# Design review of a minibinder against a DUF1540 domain-containing protein

The target was a DUF1540 domain-containing protein from Eubacteriales.

Target sequence: MTLNCFAYNCAYNKNGACYAGNITITGANASSSVKTHCSTFSESNGSLSNLTSNDFTTSNDITCKATHCSYNAGYTCTASSVSINASNACCDTFINN

Starting binder sequence: SNEEEKEQTLAIVKNKIRELRNGSPGEKMILLTGIYRILYFNQHLFTQEELRELMAETGEAAQ

The predicted pose of the binder on its target:
Amino acid sequence: MTLNCFAYNCAYNKNGACYAGNITITGANASSSVKTHCSTFSESNGSLSNLTSNDFTTSNDITCKATHCSYNAGYTCTASSVSINASNACCDTFINN
Amino acid sequence: SNEEEKEQTLAIVKNKIRELRNGSPGEKMILLTGIYRILYFNQHLFTQEELRELMAETGEAAQ
Repeated sequence: MTLNCFAYNCAYNKNGACYAGNITITGANASSSVKTHCSTFSESNGSLSNLTSNDFTTSNDITCKATHCSYNAGYTCTASSVSINASNACCDTFINN
Repeated sequence: SNEEEKEQTLAIVKNKIRELRNGSPGEKMILLTGIYRILYFNQHLFTQEELRELMAETGEAAQ
């Protein structure tokens, strides 16, 4: 179960891995991937050294409010691999059900 | 298994190509970037012919 994040400007991102511990994906009415968003995203200003010390965040650590996604099961993600887009931190794995 | 990963990756890419075809110009740029990154990091799951076909389909949808 993997989470790959290409939003390298996020404070929780280290070389494409997420260290937030848990992320939330919004987009309850989303019918396409670009309408979803990682609401845990926090713009890095280069001074955040107190990030969480947990291991990297996996697809099991996602709270997903995009209930139209085929991988959404009770606000969790059933996808084995999830990718977050660089441009607006949207979920590239989203498939409208 | 690699076959299961390939099937999931293909489903995601085909869905994104569908979204790309129907997206606004700004949305097309985001979707195109997403497709290329997915294919790049999962290229080991596909033959070169399959990758070429997916890239061609992506290019057509981006028009």

All structures were computer models, and the effects on binding were predicted from their interfaces rather than measured.

## Helix 1 and the contacts around target S33 and V34

The binder mutations Q8L/E27M made predicted binding much weaker than in the starting design, which served as the template. Binder Q8, on helix 1, had hydrogen-bonded to target S80, while E27, on helix 2, had rested against target V34 and formed a salt bridge with K35. Neither hydrophobic replacement could supply those polar interactions, which may explain why the variant had no reliable placement on the target.

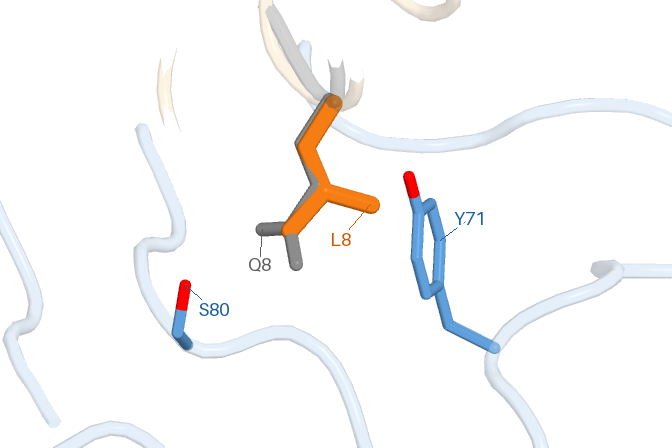
Q8L overlaid on the template's pose, with the old side chain in gray, the new one in orange, and target Y71 and S80 in blue. Here and below, any dashes link polar atoms that lie close in one sampled model; the text goes by what most predictions agree on, which may be fewer bonds.

K16L/E19Q was predicted to be strongly deleterious. In the template, binder K16 and E19 both hydrogen-bonded to target S33, and K16 also formed a salt bridge with target D92. The variant's contacts were uncertain, but leucine lacks lysine's charged amine, and glutamine keeps glutamate's shape while turning an acceptor into a donor.

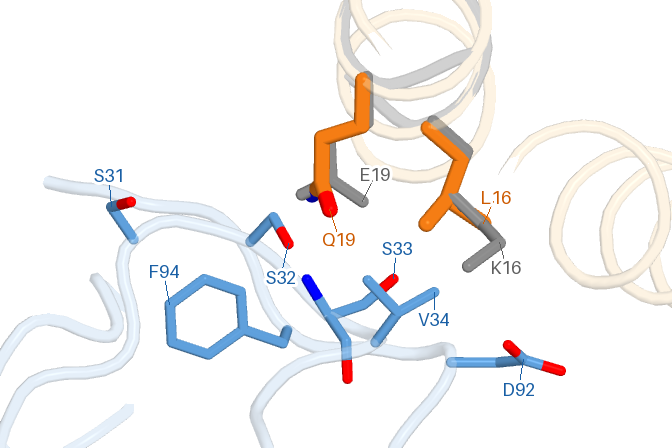
K16L/E19Q superimposed on the template near target S32, S33 and D92.

With E19M/E27R, predicted binding was far weaker, and no dependable binding mode emerged. Methionine was unlikely to replace the hydrogen bonds from binder E19 to the backbone and side chain of target S33. Arginine at binder position 27 may also have been repelled by target K35, the former salt-bridge partner.

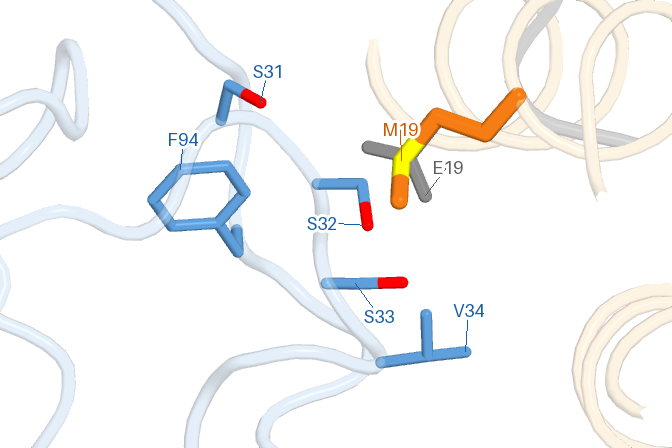
E19M in the template's pose, beside target S32, S33 and V34.

The I12K/E19Y variant also had much weaker predicted binding. Binder I12 had packed against target T93 and I95, where a lysine charge could be costly to bury. Tyrosine may have been too bulky for the place binder E19 held beside target S32 and S33, although the model was too uncertain to show either effect.

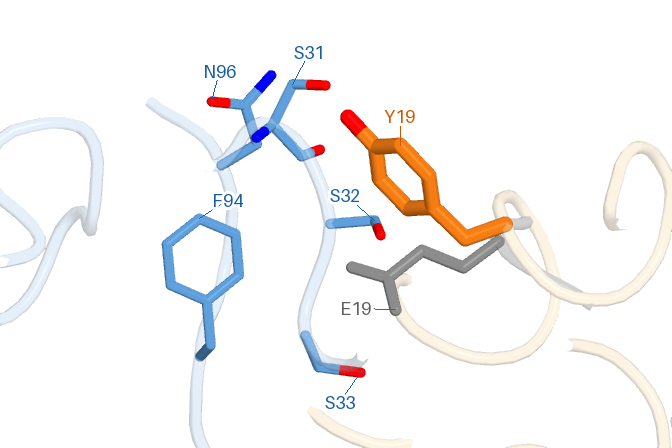
E19Y overlaid on the template, with target S32, S33 and F94.

A11R/N15Q weakened predicted binding sharply. Binder A11 had only grazed target I95, whereas N15 had packed against it and hydrogen-bonded to the backbone of target F94. The new contacts could not be established. A backbone partner has little freedom to adjust, so glutamine's extra carbon may have misplaced the amide, or the arginine may have crowded the site.

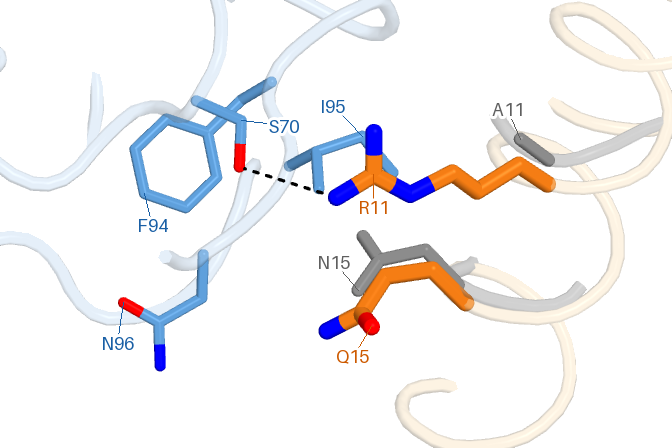
A11R/N15Q beside target F94, I95 and N96.

The pair I30L/L31V was predicted to be highly deleterious. Both original binder residues had leaned on target V34, and I30 had also touched target S87 and made a backbone hydrogen bond to N85. The mutations preserved hydrophobicity but left no credible pose, suggesting that side-chain shape mattered on this stretch of helix 2.

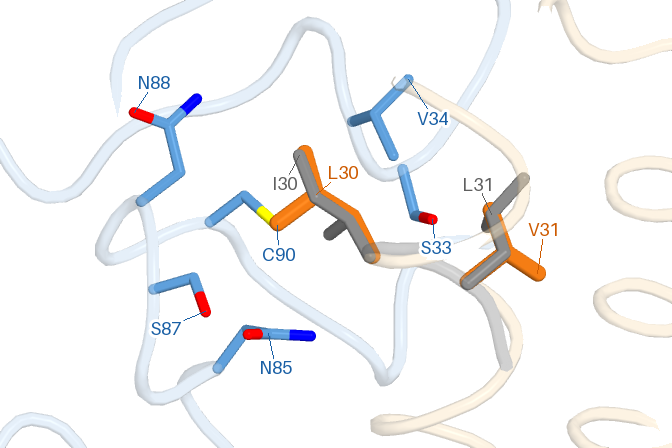
I30L/L31V with target V34, N85 and S87.

Predicted binding was much weaker for E19N/F41Y, whose position on the target was unresolved. Asparagine, shorter and uncharged, may not have reached target S33 as binder E19 had. Tyrosine retained the ring that binder F41 had placed against target F6, but the effect of its added hydroxyl could not be separated out.

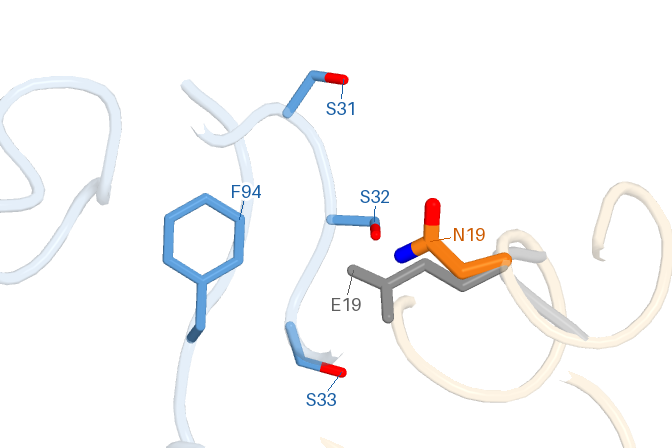
E19N superimposed on the template near target S31, S32 and S33.

I12R/N15E produced a large drop in predicted binding. Binder I12 and N15 had together covered target T93 through I95, and the variant gave no trustworthy contacts in their place. Charges plausibly suited this partly hydrophobic strand poorly, and glutamate lacks the hydrogen-bond donor that asparagine may have offered the target F94 backbone.

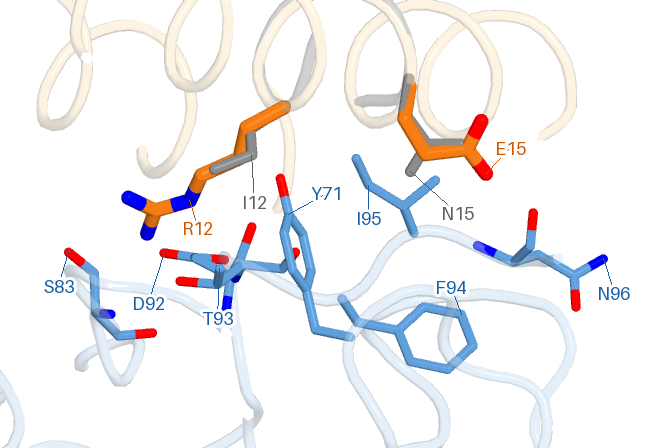
I12R/N15E in the template's pose, along target T93, F94 and I95.

For I12V/E27A, the predicted effect was strongly deleterious. Valine shortened the binder side chain that had met target T93 and I95, while alanine removed most of the one that had reached target V34 and K35. Thinning both patches at once could account for the lack of a well-defined complex.

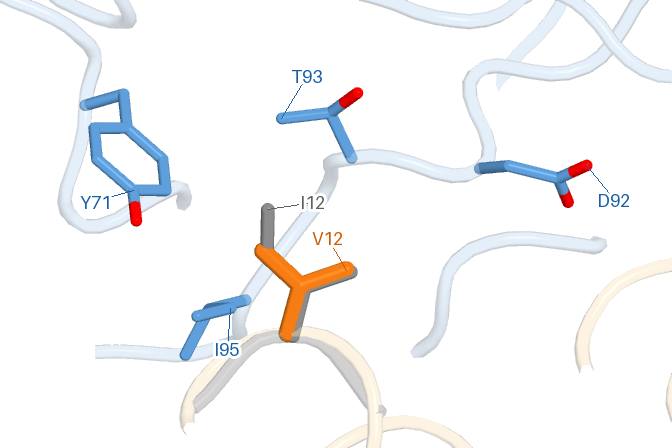
I12V overlaid on the template, with target Y71, T93 and I95.

## Helix 2 and the surface from target D92 to F6

G34R/R37E left predicted binding far weaker and the pose uncertain. Binder G34 had made only glancing contact with target N85 and D92, and binder R37 had lain against target F6. There may have been no room for arginine in place of glycine, and a negative charge is generally a poorer partner for an aromatic face.

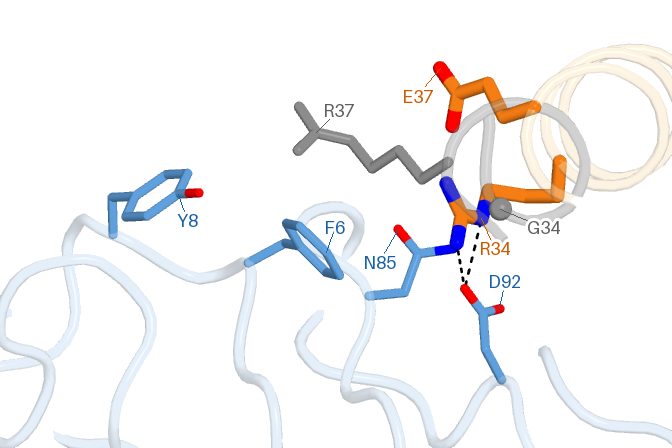
G34R/R37E near target F6, N85 and D92.

K16R/G34W was likewise predicted to be highly deleterious. Arginine kept the charge of binder K16, but its broader tip may not have fitted between target S33 and D92. Tryptophan added considerable bulk at binder position 34, also near target D92. Crowding was a plausible cause, though there was no reliable structure to confirm it.

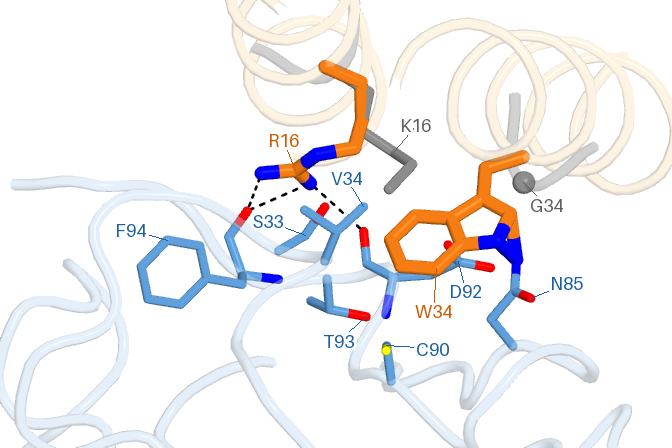
K16R/G34W among target S33, N85 and D92.

With K28R/F41H, predicted binding was stronger, and this variant became the template. Binder position 28 had no consistent target contact as either lysine or arginine. Binder F41 had packed against target F6, whereas H41 made no persistent contact in this model. The contacts therefore did not explain the gain, and neither mutation could be credited alone.

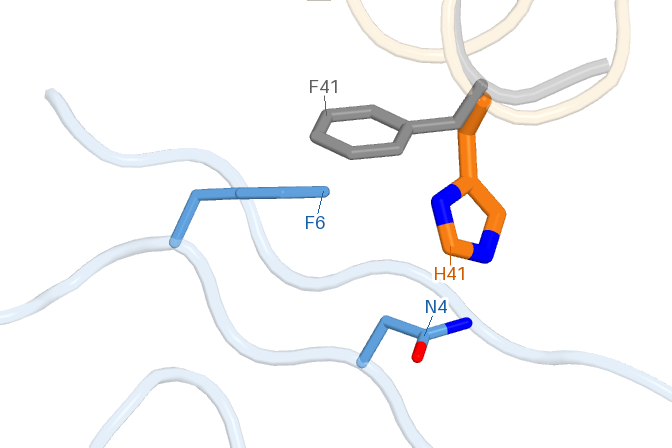
F41H with target N4 and F6.

On the new template, N15I/H41S made predicted binding much weaker and left the interface poorly defined. Isoleucine could not reproduce the side-chain hydrogen bond from binder N15 to the target F94 backbone. Binder H41 had no stable contact to lose, making position 15 the likelier cause, though an unproven one.

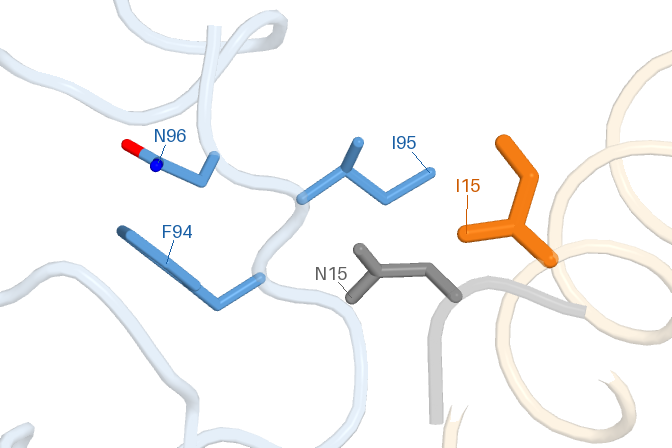
N15I beside target F94, I95 and N96.

The prediction for E19T/R37L was strongly deleterious, with no dependable pose. Threonine was probably too short to reproduce the hydrogen bonds between binder E19 and target S33, and its branching is unfavorable in a helix. Whether leucine could take over the contact of binder R37 with target F6 remained open.

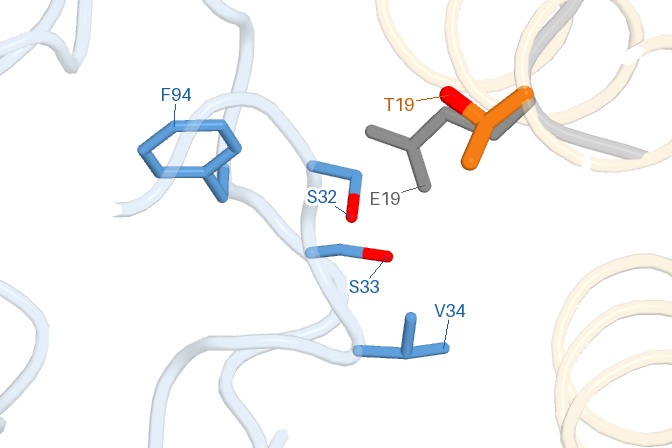
E19T superimposed on the template near target S32, S33 and V34.

Much weaker predicted binding followed from I12G/I38A. In this template, binder I12 had packed against target Y71 and T93, while binder I38 only brushed target D92. The variant could not be placed with confidence. Glycine removed the packing side chain altogether and may also have loosened helix 1.

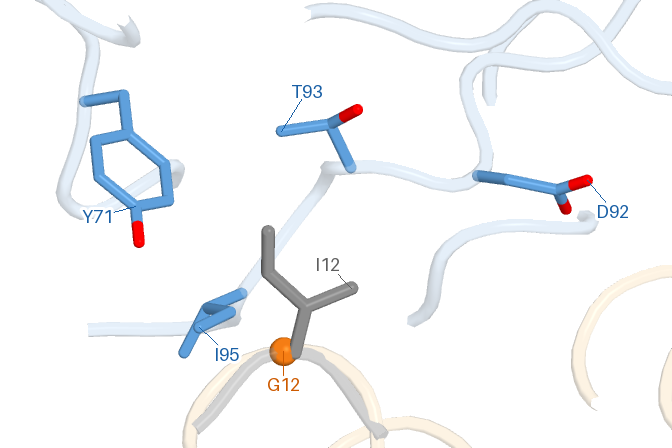
I12G in the template's pose, with target Y71, T93 and I95.

E3Y/R37Q was predicted to be strongly beneficial and was carried forward alongside K28R/F41H. Binder position 3 had no lasting target contact before or after, and Q37 lay against target F6 as R37 had. Elsewhere, binder I30 lost its contact with target S87, while binder H41 now hydrogen-bonded to target N4 and packed against N4 and F6. The smaller, neutral glutamine may have let helix 2 settle differently, but the mutated residues' own contacts did not explain the gain, and neither mutation was tested alone.

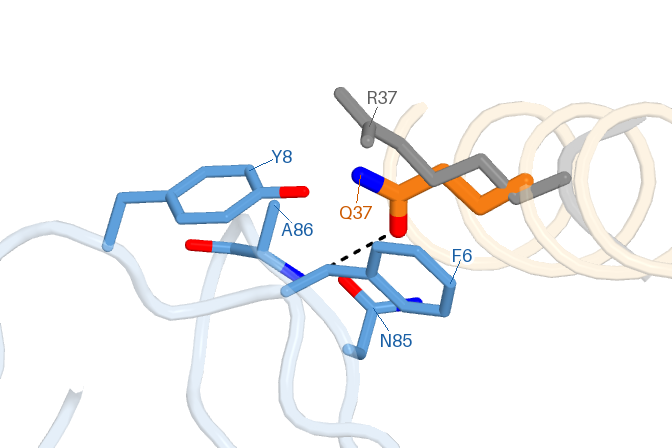
R37Q near target F6, Y8, N85 and A86.

## The contacts along target A79 to N88

Against this updated template, E19M/I30T had far weaker predicted binding and no clear binding mode. Methionine removed the carboxylate through which binder E19 engaged target S33. Binder I30 had packed against target V34 and N88, and a smaller, more polar threonine probably filled that space less well, even if the backbone hydrogen bond to target N85 remained possible.

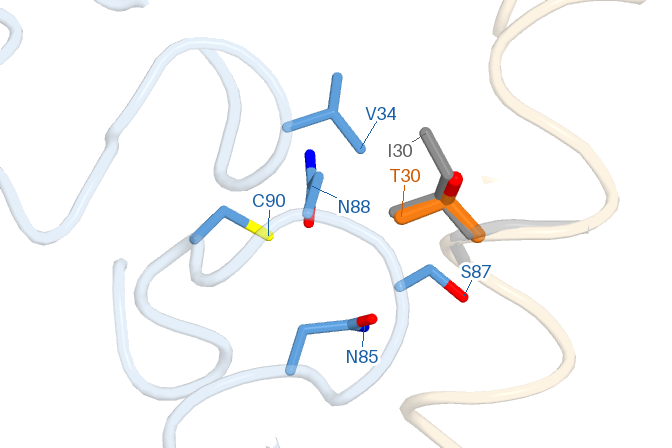
I30T overlaid on the template, beside target V34, N85 and N88.

Q8M/K16A was predicted to be highly deleterious. In the template, binder Q8 sat against target Y71 and A79 and hydrogen-bonded to the S80 side chain and the backbone of S80 and S81. Methionine offered similar length without the amide, and alanine could not span target S33 and D92 as binder K16 had. These polar losses may explain why no convincing complex was modelled.

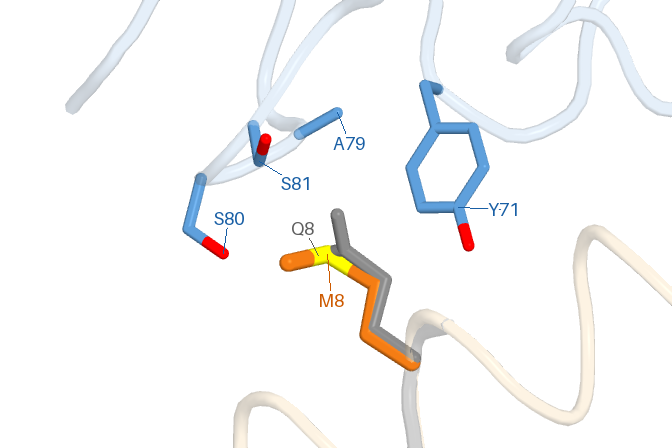
Q8M superimposed on the template near target Y71, A79, S80 and S81.

Predicted binding was also much weaker with Q8R/K16L, whose contacts were uncertain. Arginine can donate hydrogen bonds, but it lacks the acceptor of binder Q8 and may have been too long for the site at target S80 and S81. Leucine at binder position 16 again ruled out the salt bridge to target D92.

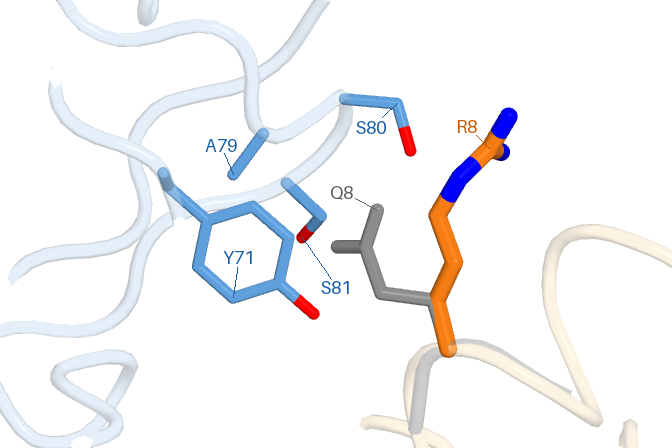
Q8R in the template's pose, with target Y71, A79, S80 and S81.

## The interface as a whole

The best design overall was E3Y/K28R/R37Q/F41H, with a confidently modelled interface and much stronger predicted binding than the starting design.

Final binder sequence: SNYEEKEQTLAIVKNKIRELRNGSPGERMILLTGIYQILYHNQHLFTQEELRELMAETGEAAQ

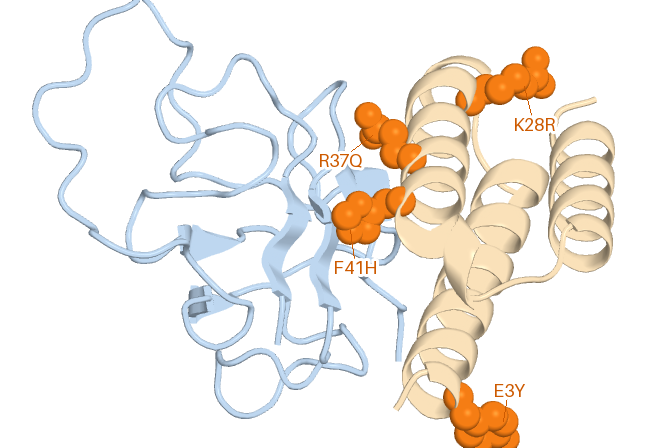
The whole final complex, with the target in pale blue, the binder in pale orange, and the side chains of E3Y/K28R/R37Q/F41H as orange spheres.

On binder helix 1, the predictions favored keeping a set of closely fitted polar side chains: the Q8 amide for target S80 and S81, the shorter N15 amide for the target F94 backbone, the K16 amine for target S33 and D92, and the E19 carboxylate for target S33. Among them, binder I12 supplied hydrophobic packing against target T93.

On helix 2, they favored aliphatic I30 and L31, together with E27, around target V34. The salt bridge from binder E27 to target K35 was absent from the final model, so it appeared dispensable. Near target N4 and F6, the preferred design had a neutral amide at binder position 37 and a histidine, able both to pack and to hydrogen-bond, at 41. These arrived with binder Y3 and R28, whose contributions were unresolved.

Because every variant carried two mutations, the evidence against any single replacement was indirect. Overall, the predictions argued against charge or truncation at binder position 12, bulky residues in place of G34, and reshaping the side chains around target V34. Most consistently, they favored leaving binder Q8, N15, K16 and E19 intact, even over close chemical relatives.